Target, a winged helix-turn-helix domain-containing protein (MLPTv-like) from Thermoplasma, possibly a single domain of it: MIKGKLENNYDMTDDEVKLLMFIKNHGGKVPLYRIKNESGVKDPEAVLKNLFDYGFAADDKERLGEKIILTNEGEFVGQAIRTREEKERIEKLKKEKKEKIKNRSSAQTQ

Starting binder, a nanobody (VHH) of 114 residues: QVQLVESGGGLVQVGGSLRLSCVVSGSVSRYSRIGWYRQAPGKRREMVADIGFFGYTDYAGSVKGRFTISRDNAKKTSYLQMNNVKPEDTGVYYCRLRSFGGYWGQGTQVTVSS

Computed backbone of the complex, before any changes:
């Protein structure tokens, strides 16, 4: 089984999730210099080392040290987190729509 | 300290089989992928096969269907089963732990003879 569970972001910190999702949003394969310069993570090398230790990231197997990839495990946990976030976004929009309808109905009755 | 020790290299006839082993020791994450690479004379070191802790494998096109990578997580050991070997398979075979920064073994020579 993969390390951790979805409820706790597979035991990742917020910065680890942020970096993982940065790589996923770039097609699962991204140059190391872009991680360092563009990911927005405070200590990208330390966070990246942790993703490697979890088995979620690795270097490119053919061009060692040039690009960072998500492993199959990293793609799986990244997709699970993305799906949960999209579900949460949809529920928030449904709640906002219900509140809008309620407020219109109250104004019409008064 | 992390060490990788390859074994099982040697002389093998074309069409024959050989099994390589890589033992990983030291304080390192068990979740790291283990890869096998090879280097023929005058060529760059190339990936041959690689396997994750949970069993996901990847192979170079030139060895797919002939080579099989496996790992025994309890023994911290990876195996590369080389079947139907060809002269092109001659080279030094290296085990690599794909942790951050990476760790390499010293390599084991495989020579395919007719």
């Amino acid at each position: 089984m993969i390390k951790g569970k979805l409820e706790n972001n597979y035991d990742m910190t917020d910065d680890e999730v942020k970096l993982l999702m940065f790589i996923k949003n770039h097609g699962g394969k991204v140059p190391l210099y872009r991680i360092k310069n563009e990911s927005g993570v405070k200590d990208p090398e330390a966070v990246l080392k942790n993703l490697f230790d979890y088995g979620f990231a690795a270097d490119d197997k053919e061009r060692l040290g040039e690009k960072i990839i998500l492993t199959n495990e990293g793609e799986f946990v990244g997709q699970a987190i993305r799906t949960r976030e999209e579900k949460e976004r949809i529920e928030k929009l449904k709640k906002e729509k219900k509140e809008k309808i309620k407020n219109r109905s109250s104004a019409q009755t008064q | 300290q992390v060490q990788l020790v390859e074994s099982g290299g040697g002389l093998v006839q074309v069409g024959g089989s050989l099994r390589l082993s890589c033992v990983v020791s030291g304080s390192v994450s068990r979740y790291s992928r283990i890869g096998w690479y090879r280097q023929a004379p005058g060529k760059r070191r190339e990936m041959v096969a690689d396997i994750g802790f949970f069993g996901y494998t990847d192979y170079a096109g030139s060895v797919k269907g002939r080579f099989t990578i496996s790992r025994d997580n309890a023994k911290k050991t990876s195996y590369l089963q080389m079947n139907n070997v060809k002269p092109e398979d001659t080279g030094v075979y290296y085990c690599r732990l794909r942790s951050f920064g990476g760790y390499w073994g010293q390599g084991t020579q495989v020579t395919v003879s007719s």

The site on the target ran from a helix bearing L48, K49, F52, D53 and Y54, through loop and strand residues including D59, K61 and L64, to a helix bearing N72 and E73. At the start, the binder's CDR1 lay by target D53 and Y54, its CDR2 by K61, N72 and E73, and its CDR3 by D59 and the L48 to F52 stretch. Framework residues touched target K61 and L64. Numbering is sequential along each chain, with no antibody scheme, and substitutions always refer to the binder.

Every structure and binding outcome here was computed, and none was measured. Each trial was built on, and compared with, the best design so far, called the parent.

Trial 1 made D58->N in CDR2, and predicted binding was weaker. The aspartate had formed a salt bridge with target K61, and the variant could not be placed reliably on the target. Asparagine has nearly the same shape but no charge, which suggests that the charge mattered.

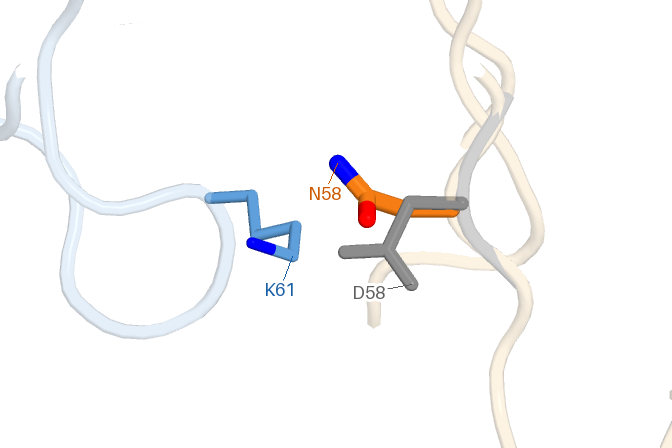
D58->N near target K61, laid onto the parent's pose, with the old side chain in gray, the new one in orange and target residues in blue. The close-ups each come from a single predicted structure, whose polar contacts are dashed; the text follows the consensus of the predictions, so the two can differ.

In trial 2, Y31->A in CDR1 was computed to be unfavorable. The tyrosine had rested against target Y54, and the alanine variant had no dependable pose. A methyl group probably offered too little surface to replace the ring.

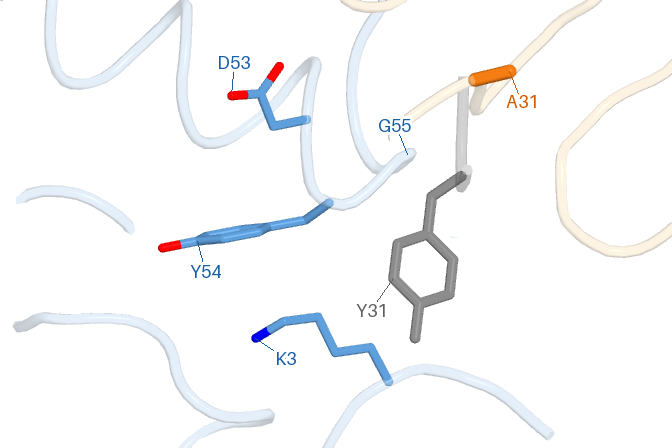
Y31->A laid onto the parent's pose, with target K3, D53, Y54 and G55.

Trial 3 combined S29->Q and Y31->F in CDR1 with S99->T in CDR3, and computed binding went down. In the parent, binder S29 had hydrogen-bonded to the backbone of target D53, Y31 had met target Y54, and S99 had grazed target F52. The variant's placement was uncertain, and the loss could not be assigned to any one substitution.

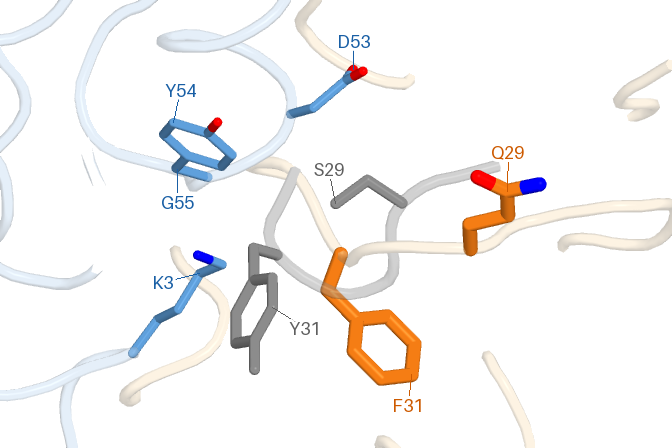
Y31->F and S29->Q laid onto the parent's pose, with target K3, D53, Y54 and G55.

With Y56->L in CDR2, trial 4 was less likely to bind, by the model. The tyrosine had lain against target N72 and E73, and no trustworthy pose emerged with leucine. A flat ring may cover that helix surface better than a shorter, branched side chain.

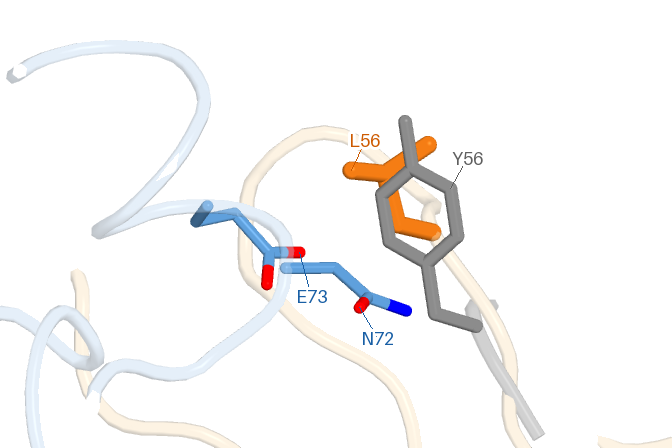
Y56->L with target N72 and E73.

Trial 5 tested D58->E, and predicted binding was weaker, with the pose left unresolved. Glutamate kept the charge that had paired with target K61 but carried it one methylene farther out. Taken with trial 1, this suggested that both charge and reach mattered. The starting design remained the parent.

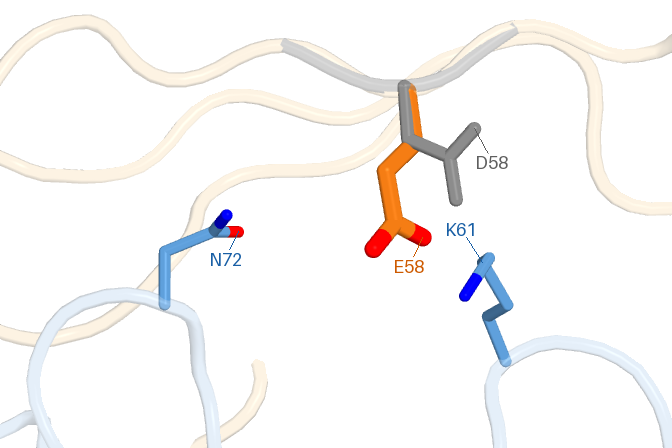
D58->E laid onto the parent's pose, with target K61 and N72.

Trial 6 introduced F53->R in CDR2, and computed binding went up sharply. The phenylalanine had made no lasting contact with the target. The arginine side chain hydrogen-bonded to the backbone of target Y54 and lay against target F56, while its own backbone bonded to target E73. Next door, binder F54 gained contacts with target Y10 and F56, and binder S32 gained a hydrogen bond to the backbone of target F52.

Arginine offers a long flank for packing and a tip that donates hydrogen bonds, a combination that probably helped seat the whole loop. This variant became the parent.

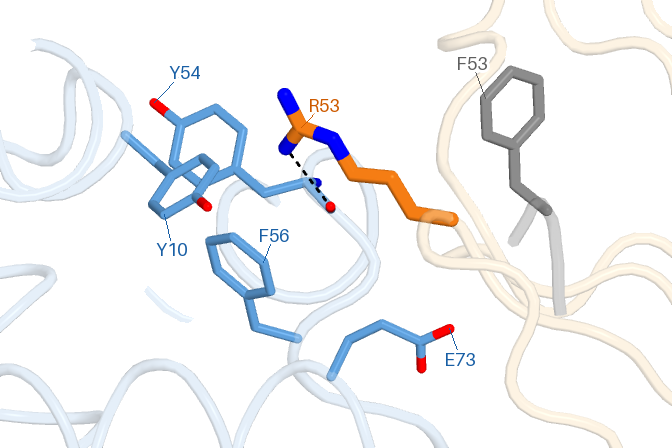
F53->R with target Y10, Y54, F56 and E73.

Trial 7 made R53->L, F54->S and T57->S, all in CDR2, and was computed to be strongly unfavorable. The model found no convincing placement. The changes removed the arginine that had reached target Y54 and the ring that had sat among target Y10, F56, E73, F76 and V77, whereas binder T57 had only brushed target N72. The first two were the likelier causes, though this trial did not separate them.

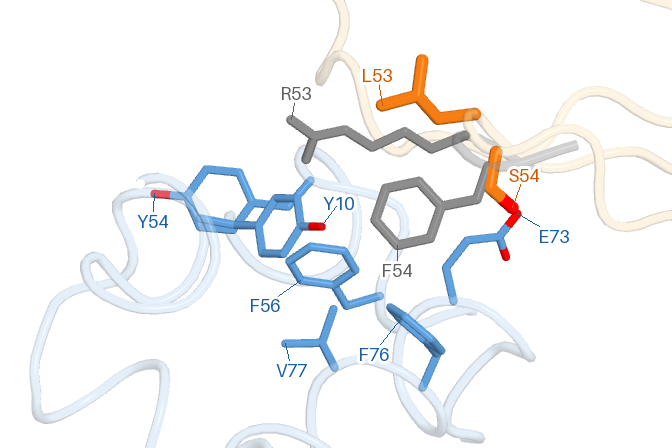
F54->S and R53->L laid onto the parent's pose, with target Y10, Y54, F56, E73, F76 and V77.

Trial 8 repeated D58->N on the new parent, and predicted binding was much weaker. As before, the charge facing target K61 was removed and the pose became unreliable. The added CDR2 contacts apparently could not make up for that salt bridge.

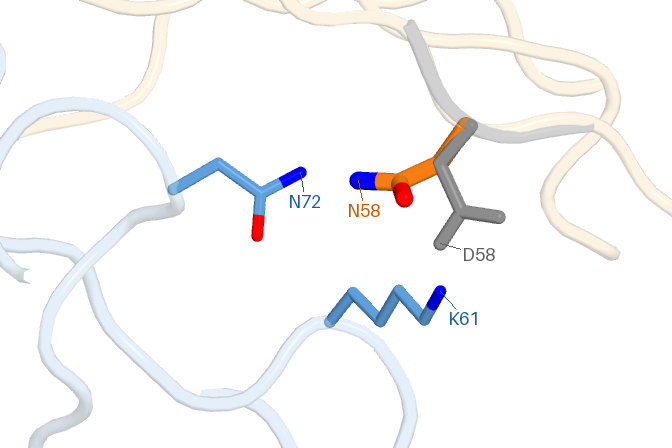
D58->N laid onto the parent's pose, with target K61 and N72.

In trial 9, Y31->H and S32->A in CDR1, together with F100->W in CDR3, made the design more likely to bind, by the model. Histidine kept the contact with target Y54. Alanine gave up the serine's bond to the backbone of target F52 and only skimmed target F52, D53 and G55. Tryptophan kept the phenylalanine's contacts with target L48, K49 and F52 and extended them to E45.

Broader coverage of that helix by the larger ring was a plausible source of the gain, but it was not tested alone. All three substitutions were carried forward.

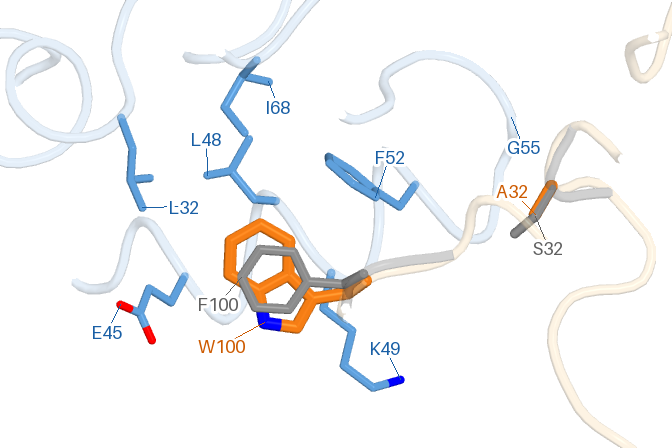
F100->W and S32->A with target L32, E45, L48, K49, F52, G55 and I68.

Trial 10 made R53->L by itself, and computed binding fell steeply. Leucine made only faint contact with target E73, and the arginine's hydrogen bonds and its contact with target F56 were gone. Binder F54 also lost target Y10, V77 and its backbone bond to E73, and picked up target M1. Position 53 therefore seemed to help hold its neighbor in place.

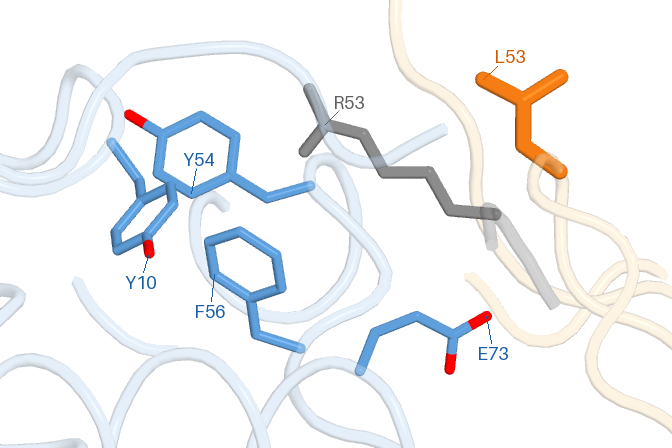
R53->L with target Y10, Y54, F56 and E73.

F54->H, in trial 11, left predicted binding far weaker. Where phenylalanine had nestled among target Y10, F56, E73, F76 and V77, histidine merely grazed target K5, L6 and E73. Binder R53 lost its hold on target Y54, F56 and E73 as well. The smaller, more polar ring was probably a poor match for this largely hydrophobic patch, and the dependence between the two binder positions appeared to run both ways.

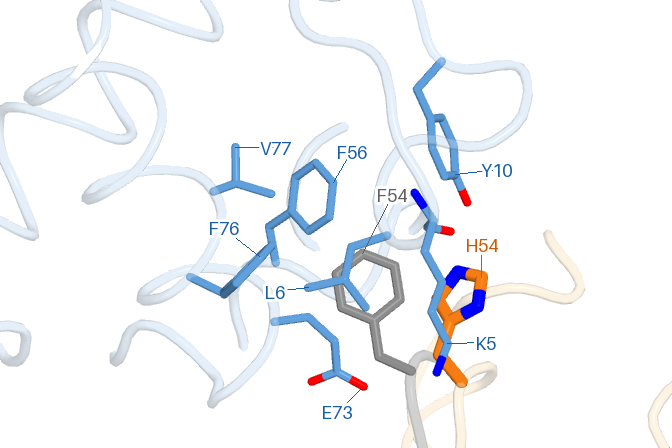
F54->H with target K5, L6, Y10, F56, E73, F76 and V77.

Trial 12, the reversion R53->F, was computed to be highly unfavorable. Like leucine, phenylalanine hardly reached target E73, and binder F54 again traded target Y10, V77 and its bond to E73 for M1. Neither hydrophobic side chain could donate a hydrogen bond to the backbone of target Y54, which may explain why they behaved alike.

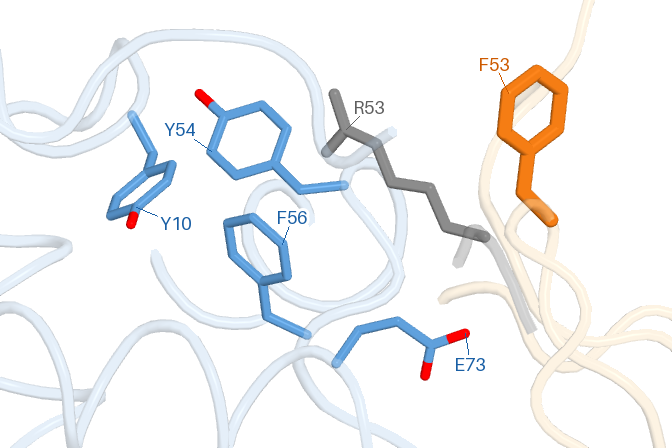
R53->F with target Y10, Y54, F56 and E73.

Trial 13 made W100->E, and the variant was much less likely to bind, by the model. The tryptophan had covered target E45, L48, K49 and F52, and with glutamate the pose was uncertain. Any attraction to target K49 was presumably outweighed by the loss of nonpolar surface and the arrival of a negative charge near target E45.

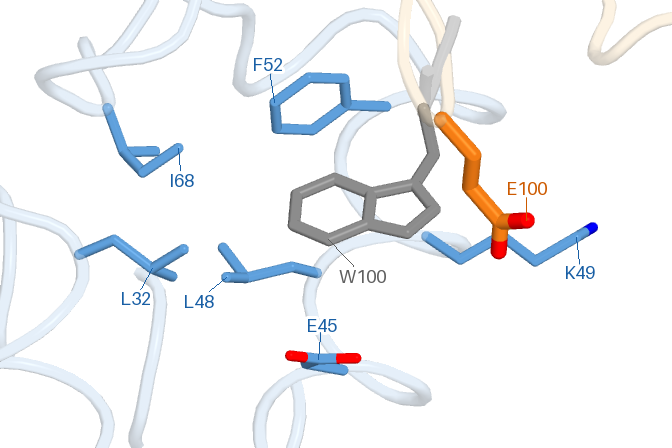
W100->E laid onto the parent's pose, with target L32, E45, L48, K49, F52 and I68.

Trial 14 combined H31->L, Y56->F and W100->G, one in each CDR, and computed binding went down. The pose shifted. Leucine kept target Y54 and added D11, M12 and F56, while phenylalanine kept target N72 and E73 and added F76. Glycine replaced the tryptophan's packing with backbone hydrogen bonds to target K49 and D53.

Elsewhere, binder R30 formed a salt bridge with target D11, and binder R33 moved from target T71 to Y54 and G55. Binder M47 lost target K61, and binder R53 lost its bond to target Y54. The new contacts did not appear to repay the lost ones, though no single substitution could be blamed.

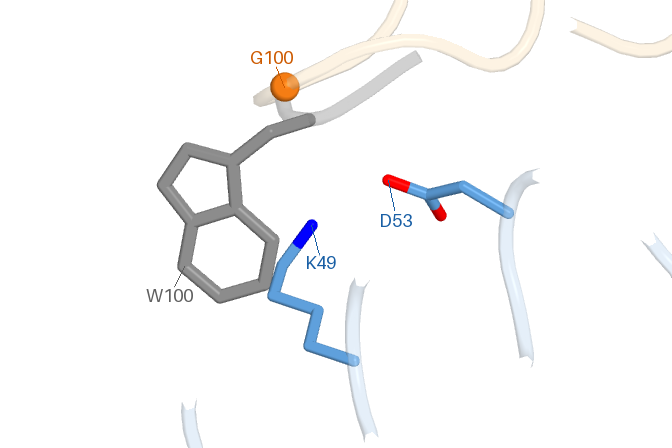
W100->G with target K49 and D53, the parent binder laid onto the new pose.

In trial 15, R33->N in CDR1 gave stronger predicted binding. The arginine had touched target T71 and formed a salt bridge with target E73, and asparagine kept only the T71 contact. However, the backbones of binder G55 and Y56 now hydrogen-bonded to target E73, and binder D58 gained a bond to target N72.

The long arginine may have been competing with CDR2 for E73, so that shortening it let the loop settle around the glutamate. A salt bridge can be worth giving up when its partner has better options. This variant became the parent.

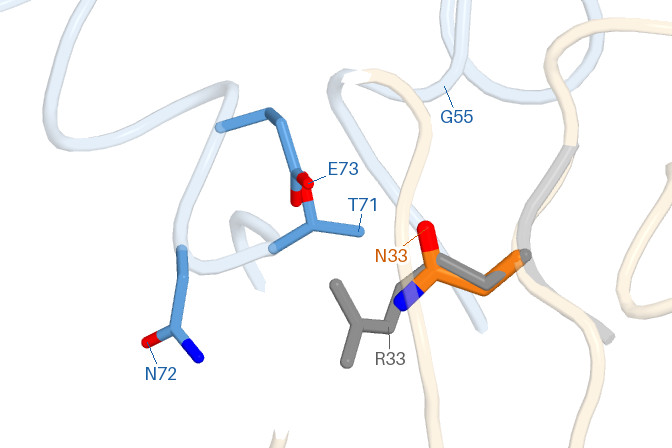
R33->N with target G55, T71, N72 and E73.

Trial 16 restored tyrosine with H31->Y, and computed binding was essentially unchanged. Both rings lay against target Y54, so either seemed adequate, which also hinted that histidine had contributed little to the gain in trial 9. The parent kept H31.

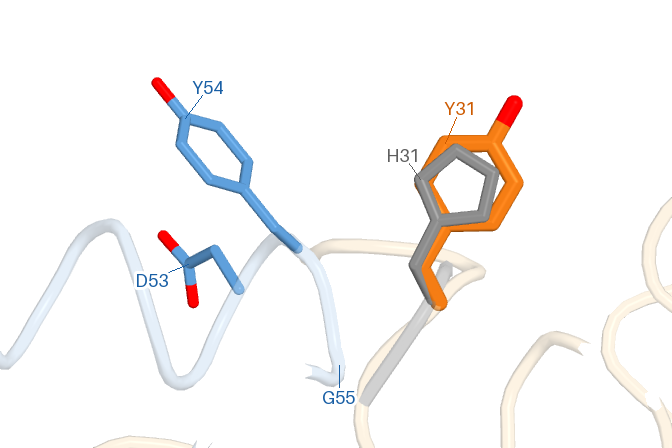
H31->Y with target D53, Y54 and G55.

Trial 17 tested R53->Q, which was computed to be unfavorable. Glutamine preserved the hydrogen bonds to the backbone of target Y54 and to target E73, but it lost target F56, and binder F54 lost target Y10. The drop was milder than those seen with leucine or phenylalanine on the previous parent. A hydrogen-bond donor thus seemed to do part of the job, with arginine's length or charge supplying the rest.

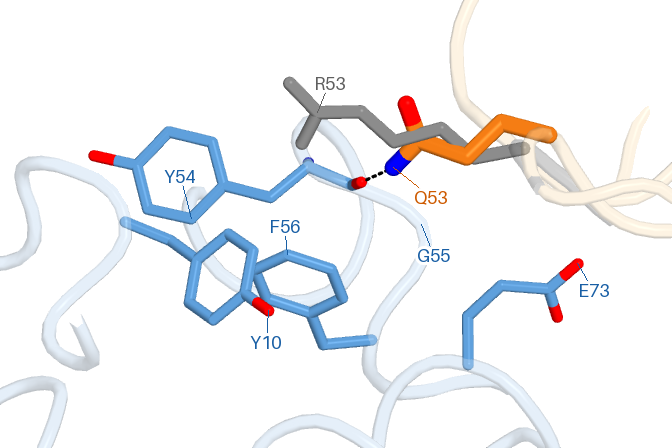
R53->Q with target Y10, Y54, G55, F56 and E73.

With S29->Q alone in trial 18, predicted binding stayed about level. The serine had touched and hydrogen-bonded to target D53, whereas glutamine made no persistent contact. That bond apparently added little in this parent, which was retained.

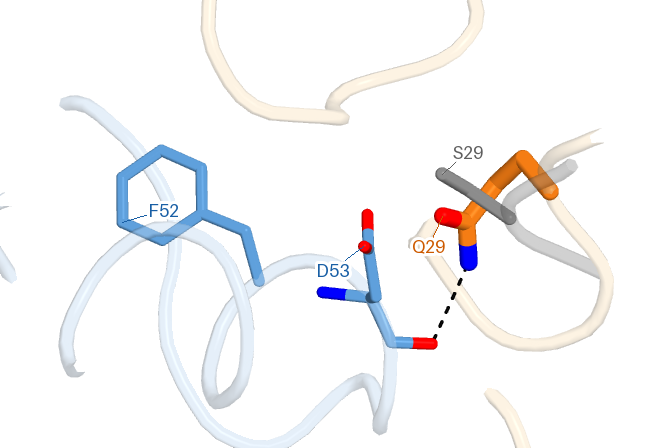
S29->Q with target F52 and D53.

Trial 19 made G55->S in CDR2 with S99->Q and W100->F in CDR3, and computed binding went down heavily. No reliable pose was found. In the parent, the backbone of binder G55 had bonded to target E73, S99 had lightly touched target F52 and D53, and W100 had covered the helix from target E45 to F52. Earlier parents had accommodated F100, so a side chain at 55 or extra bulk at 99 was suspect, but neither was isolated.

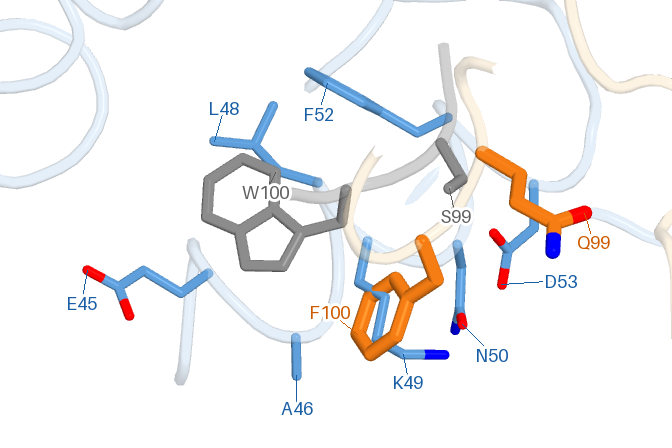
W100->F and S99->Q laid onto the parent's pose, with target E45, A46, L48, K49, N50, F52 and D53.

The best design overall came from trial 15 and carried Y31->H, S32->A, R33->N, F53->R and F100->W. Its predicted binding was far stronger than that of the start, and its interface was modelled with confidence.

Final binder: QVQLVESGGGLVQVGGSLRLSCVVSGSVSRHANIGWYRQAPGKRREMVADIGRFGYTDYAGSVKGRFTISRDNAKKTSYLQMNNVKPEDTGVYYCRLRSWGGYWGQGTQVTVSS

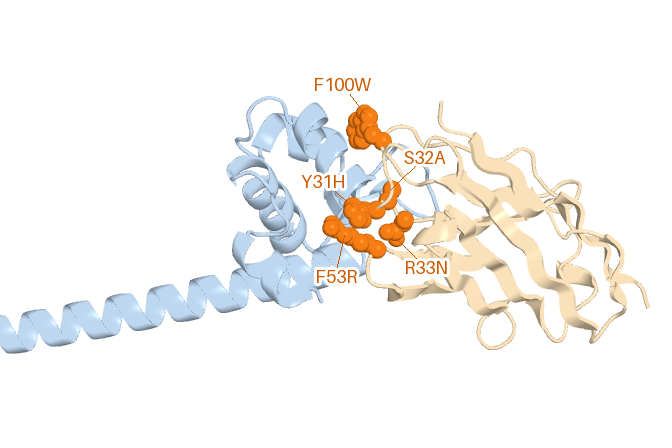
The whole final complex, with the target in pale blue, the binder in pale orange and the side chains that differ from the start as orange spheres.

For this target, the predictions favored an interface centered on CDR2. Binder position 53 did best with arginine, reaching the backbone of target Y54 and lying against target F56, and position 54 with phenylalanine, set among target Y10, F56, F76 and V77. They also favored an aromatic ring at binder 56, aspartate at 58 for target K61, and the short asparagine at 33, which seemed to leave target E73 to the CDR2 backbone. Outside that loop, they favored a large aromatic at binder 100 over target L48, K49 and F52, and either histidine or tyrosine at 31 against target Y54, while 29 was tolerant of glutamine. The salt bridges from binder R96 and R98 to target D59, and the framework contacts with target K61 and L64, were present in the final model but were never tested by substitution.

The predictions argued against hydrophobic residues at binder 53, a polar ring at 54, leucine at 56, a neutral or longer replacement at 58, alanine at 31 and an acid at 100. Less certainly, they favored leaving the glycine at binder 55 in place.